An exposed strand edge poses a double chemical problem: its backbone needs hydrogen-bond partners, while the greasy and charged side chains around it need compatible neighbors. Here that edge belongs to an LSM domain-containing protein from Micrococcales.

Target sequence: MARPDRLIRSMIRTRYIVTLNTEETFEGVLIDADESHLVLADVVSLAANGDRLGVDGHVWLPRPAVKYMQTLTV

Starting minibinder, 74 residues: MPKLKRYMNEPPKDPKEIADVAKEEGLTPEVEEEYDKDGNLMAAVVFFYDKDGNVWLVVYVNAKDLDEFLSYLN

All structures and binding changes below are computed predictions, with nothing measured at the bench. Each design modifies the best binder so far, called the baseline.

The first design is D14->S + K64->E. Both sit in binder loops, where D14 makes a backbone hydrogen bond to target Y68 and K64 hydrogen-bonds to target N21. Predicted affinity moves downward, and the start remains the baseline. No reliable pose emerges, so contacts cannot explain the loss.

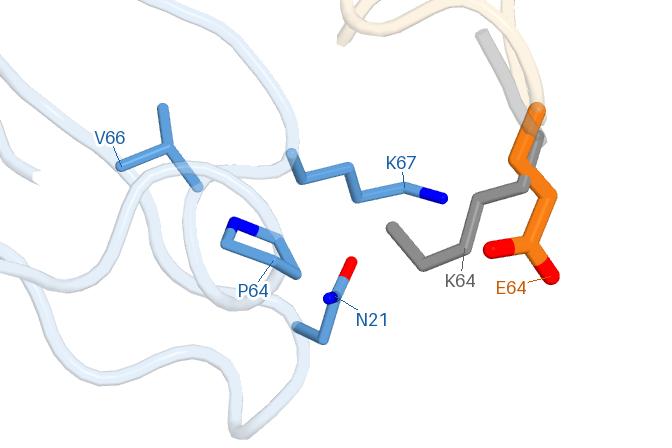
K64->E beside target N21, P64, V66 and K67, with the old side chain gray, the new one orange and target residues blue. Only one of the repeated predictions is pictured each time, with dashes for its possible hydrogen bonds; the text follows the consensus of the predictions, so the two can differ.

In V55->T + N62->V, loop residue V55 has a backbone hydrogen bond to target T73, while N62, on strand 3, bonds to the backbone of target R63, V66 and K67. The variant is predicted to perform worse than the baseline and is dropped. Its placement is uncertain, though valine's inability to form side-chain hydrogen bonds may contribute.

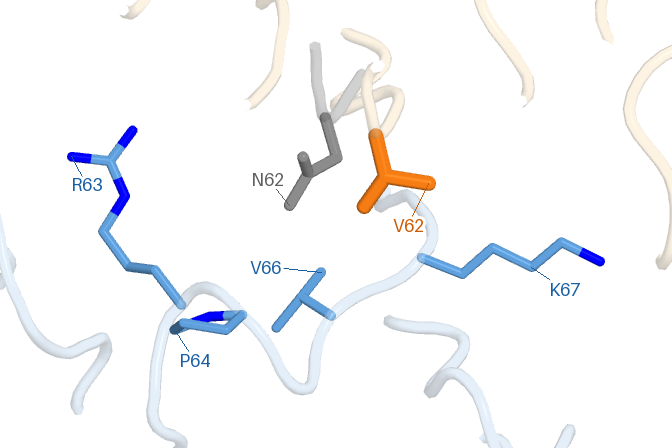
N62->V with target R63, P64, V66 and K67.

E33->Y + V58->T changes a strand 1 residue without lasting target contact and a strand 3 residue whose backbone pairs with target T71. The target is expected to be bound better, making this the baseline. Y33 grazes target L7 and T58 keeps the pairing. Both new residues suit strands, but their contributions cannot be separated.

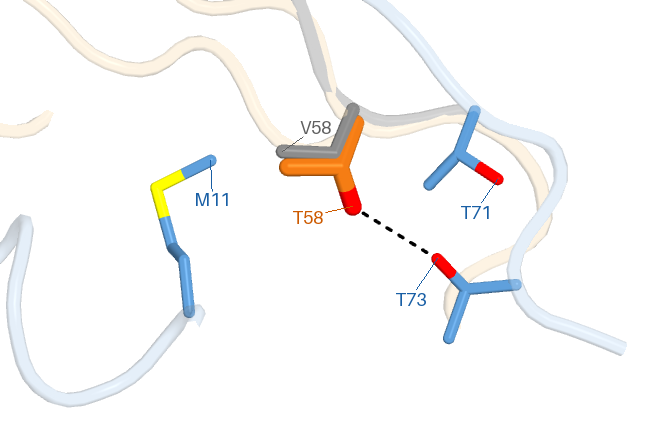
V58->T with target M11, T71 and T73.

Next comes P15->L + D65->Y. In helix 2, P15 rests on target Y68, and loop residue D65 lies against target K67. Computed affinity increases, and both substitutions are kept. Those contacts persist, and Y65 hydrogen-bonds to target N21 as binder K64 lets go of it. The larger side chains may cover the target's ring and lysine stem more fully.

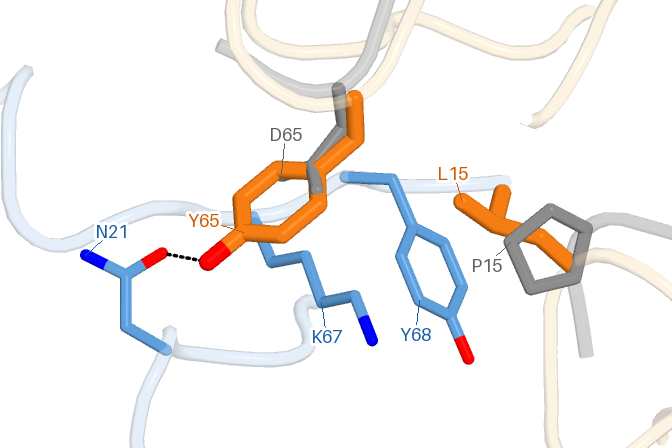
P15->L + D65->Y with target N21, K67 and Y68.

W56->N alters strand 3 where its backbone pairs with target T73. Under this substitution, modelled affinity moves upward, and N56 joins the baseline. The pairing holds and N56 also packs against target V74, suggesting that a smaller residue fits better beside the target's terminus.

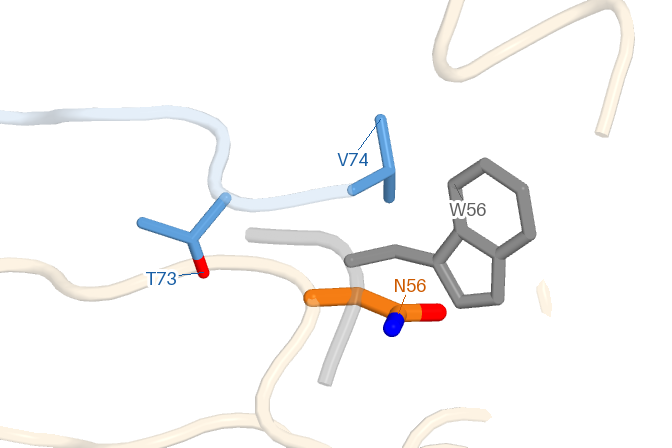
W56->N with target T73 and V74.

V55->L lengthens the neighboring loop residue, which bonds to target T73. The variant performs on par with the baseline in the prediction and is not kept. The bond survives, plausibly because it does not involve this side chain.

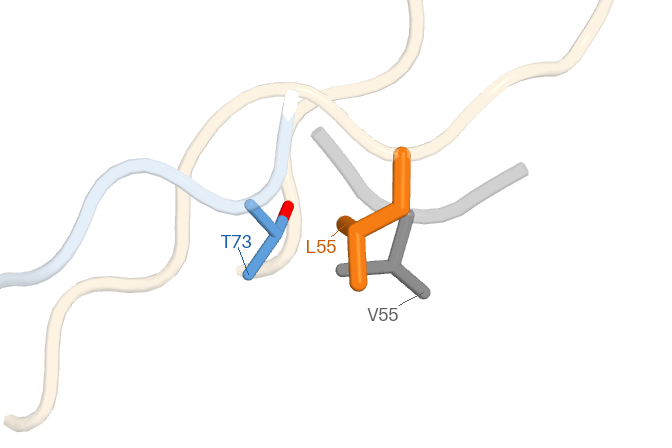
V55->L with target T73.

P11->Y replaces a loop proline lying on target I17. The target is predicted to be bound about as well as before, so P11 stays. Tyrosine additionally reaches target L46, but binder N56 loses its pairing with target T73, perhaps cancelling the gain.

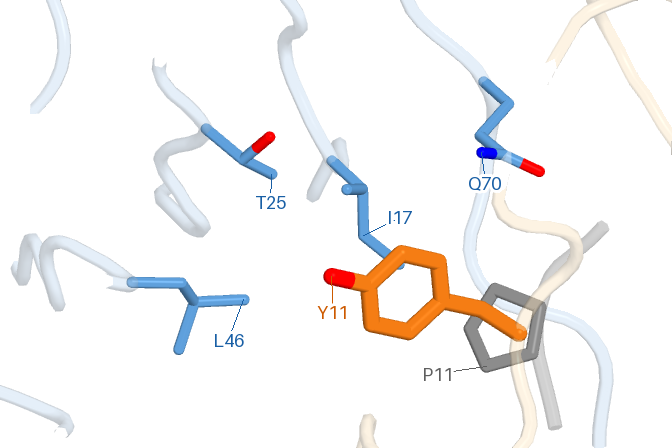
P11->Y with target I17, T25, L46 and Q70.

K37->N + T58->N changes a loop lysine that brushes target E35 and the threonine paired with target T71. Expected affinity decreases, and the baseline stands. N58 still pairs and N37 skims target P4 and E35, but binder Y7 and M8 come off target L72. Losing the strand-favoring beta branch shared by valine and threonine may be part of the cost.

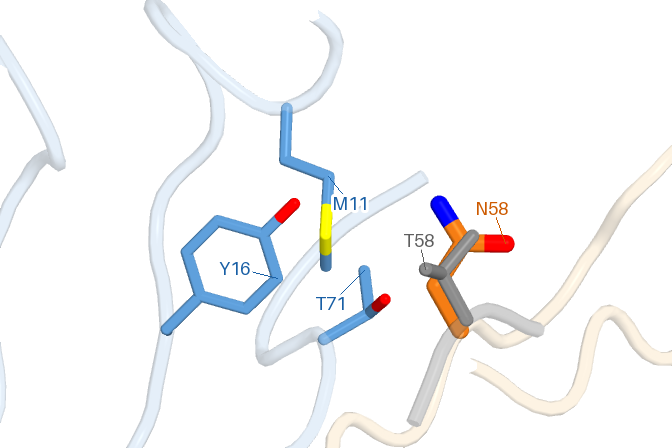
T58->N with target M11, Y16 and T71.

V55->H + N62->K revisits the loop bond to target T73 and the asparagine holding the backbone of target V66 and K67. Predicted affinity moves downward, so neither is retained. H55 makes only glancing contact with target T73. K62 stays paired with target K67 but bonds to target P64 instead of V66, possibly because lysine overreaches the space the short amide fits.

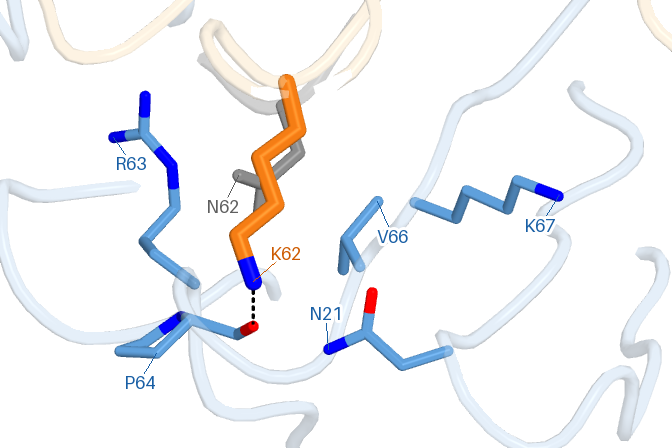
N62->K with target N21, R63, P64, V66 and K67.

In I18->L + N56->V, helix 2 residue I18 touches target Y68 and Q70, and N56 meets target T73 and V74. The modelled variant roughly matches the baseline, which is unchanged. L18 preserves the packing. V56 loses its backbone pairing, though an added bond from binder T58 to target T71 may compensate.

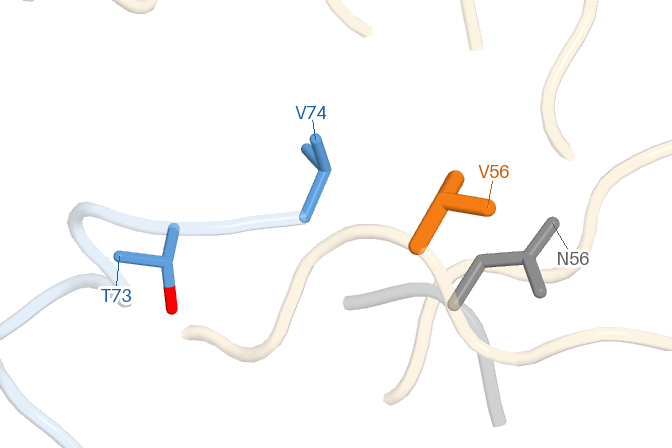
N56->V with target T73 and V74.

K37->L + F47->L replaces the lysine near target E35 and a strand 2 ring resting on target L7. The target is expected to be bound about equally well, and neither is adopted. L37 settles on target P4 while L47 loses steady contact, which looks like an even trade of nonpolar surface.

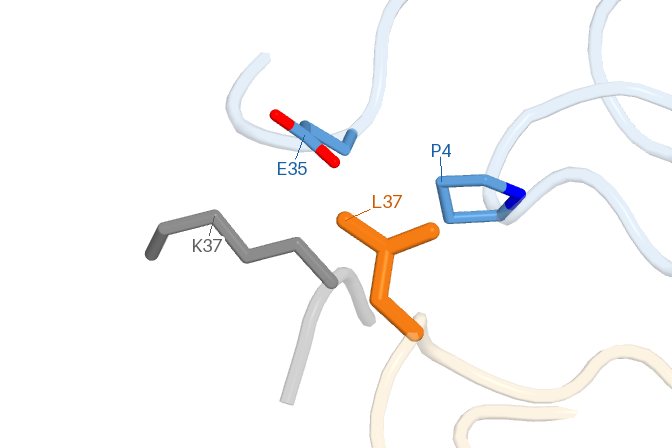
K37->L with target P4 and E35.

M1->L + Y7->L concerns the binder's N-terminal region. M1 grazes target V74, while Y7, in helix 1, hydrogen-bonds to target Q70 and leans on Q70 and L72. Computed affinity increases, and this becomes the baseline. L1 packs against target V74, and binder L7 makes a backbone hydrogen bond to target Q70. Binder K5 now reaches target L72, and M8 reaches target Y16 and I17. Some contacts from binder P11, K13 and I18 lapse, so the pair may work by reseating helix 1.

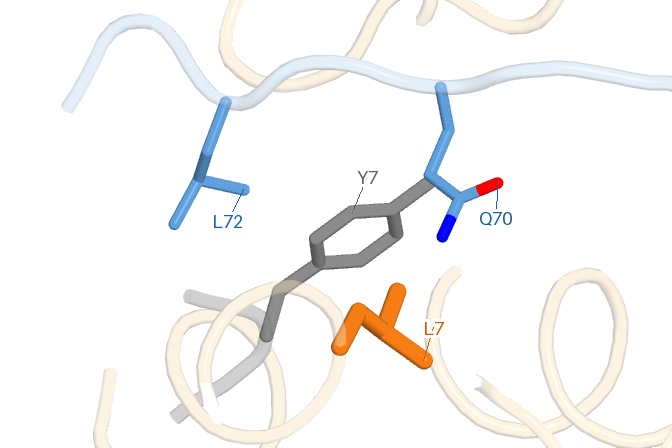
Y7->L with target Q70 and L72.

In E34->Y + Y65->H, strand 1 residue E34 touches target I8 and forms a salt bridge with target R63, while Y65 lies on target K67. Modelled affinity moves downward, and the pair is dropped. H65 keeps its contact. Y34 spreads over target P4, L7 and I8 and hydrogen-bonds to R63, but binder Y60 loses its own bond to that arginine. Extra packing may not repay the lost charge pairing.

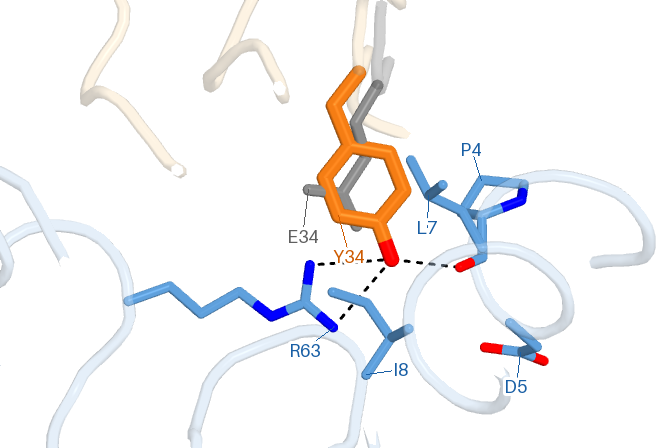
E34->Y with target P4, D5, L7, I8 and R63.

E32->D + Y65->H combines the same change beside target K67 with a shorter acid where strand 1 touches target L7. The variant is predicted to perform level with the baseline and is set aside. Both contacts remain. Histidine's apparent harmlessness here points to E34->Y as the likelier cause of the preceding loss.

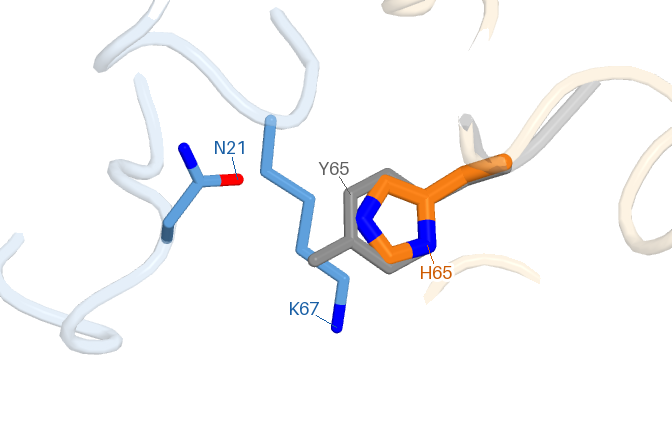
Y65->H with target N21 and K67.

L7->Y + N62->Y restores tyrosine where the binder bonds to target Q70 and replaces the asparagine at target V66 and K67. The target is predicted to be bound far worse, so the baseline holds. Helix 1 gives up its newer contacts with target Y16 and, through K5, L72. Y62 presses on target R63 and V66, bonding to R63 but no longer to the V66 backbone. Both the reversion and the bulky ring could contribute.

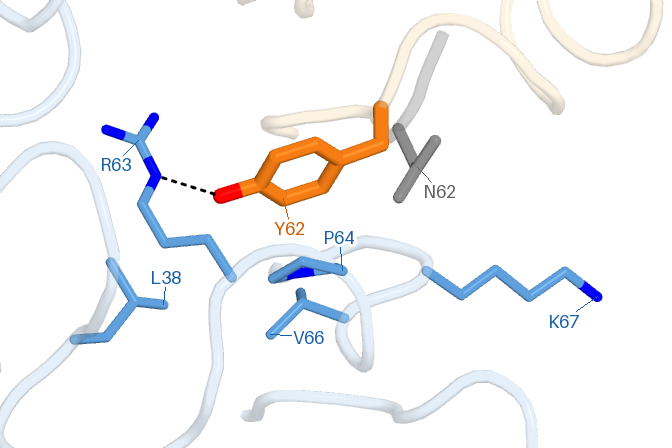
N62->Y with target L38, R63, P64, V66 and K67.

E34->D + Y35->H alters strand 1 at the acid touching target I8 and R63 and at a ring that skims target P4. Expected affinity stays about the same, and neither is carried forward. H35 remains peripheral. D34 loses target I8 but keeps the salt bridge, suggesting that charge matters more here than length.

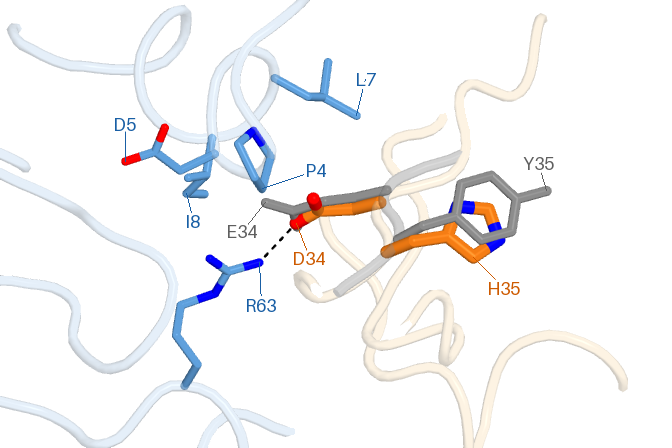
E34->D + Y35->H with target P4, D5, L7, I8 and R63.

L4->I + E32->F changes a helix 1 contact with target L72 and the strand 1 contact with target L7. Predicted affinity moves downward, and both are discarded. F32 keeps its partner, but I4 disengages, binder L57 leaves target L72, and binder L1 and N56 leave target V74. Isoleucine's branching may unsettle this cluster, though it is not tested alone.

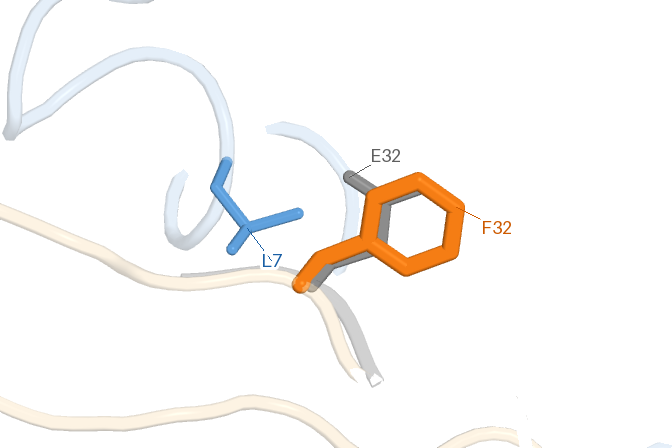
E32->F with target L7.

P12->N + D14->G modifies a loop where P12 rests on target Q70 and D14 brushes target Y68. The modelled variant performs on par with the baseline, which stays. N12 swaps packing for a hydrogen bond to the same glutamine, apparently a fair exchange, and G14 remains marginal.

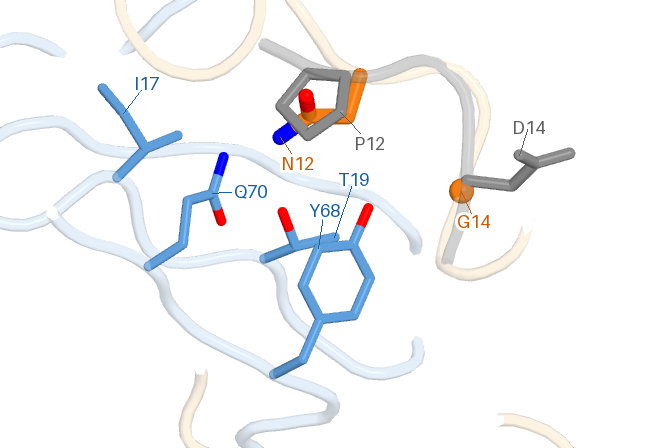
P12->N + D14->G with target I17, T19, Y68 and Q70.

The best design overall carries M1->L + Y7->L + P15->L + E33->Y + W56->N + V58->T + D65->Y. It is predicted to bind far better than the start, with a confidently modelled interface.

Final sequence: LPKLKRLMNEPPKDLKEIADVAKEEGLTPEVEYEYDKDGNLMAAVVFFYDKDGNVNLTVYVNAKYLDEFLSYLN

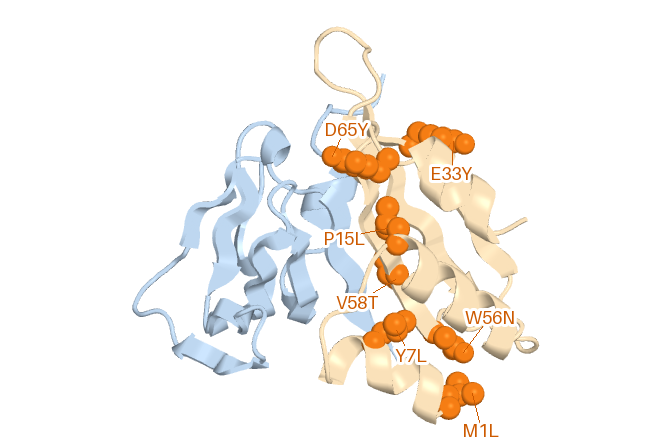
The final complex, with the target pale blue, the binder pale orange and side chains that differ from the start as orange spheres.

For this target, the predictions favor a binder strand that pairs through positions 56, 58, 60 and 62 with target T73, T71, M69 and K67. Along it they favor a compact asparagine or valine over tryptophan at 56, threonine at 58 and asparagine at 62. Every design replacing N62 fares worse, although each carries a second substitution. Binder Y60, never varied, covers target I8, M11, V66 and M69 and hydrogen-bonds to R63.

Around that strand, the favored designs keep an acid at binder position 34 facing target R63, leucine at 15 against target Y68, and tyrosine or histidine at 65 along target K67. Leucines at 1, 4 and 7, together with M8, seat the binder's N-terminal region on target Q70, L72 and V74. The predictions caution against losing the acid at 34, replacing the short amide at 62 or loosening the packing around target L72, and they show little reward for extra bulk at binder loop positions 11 and 55.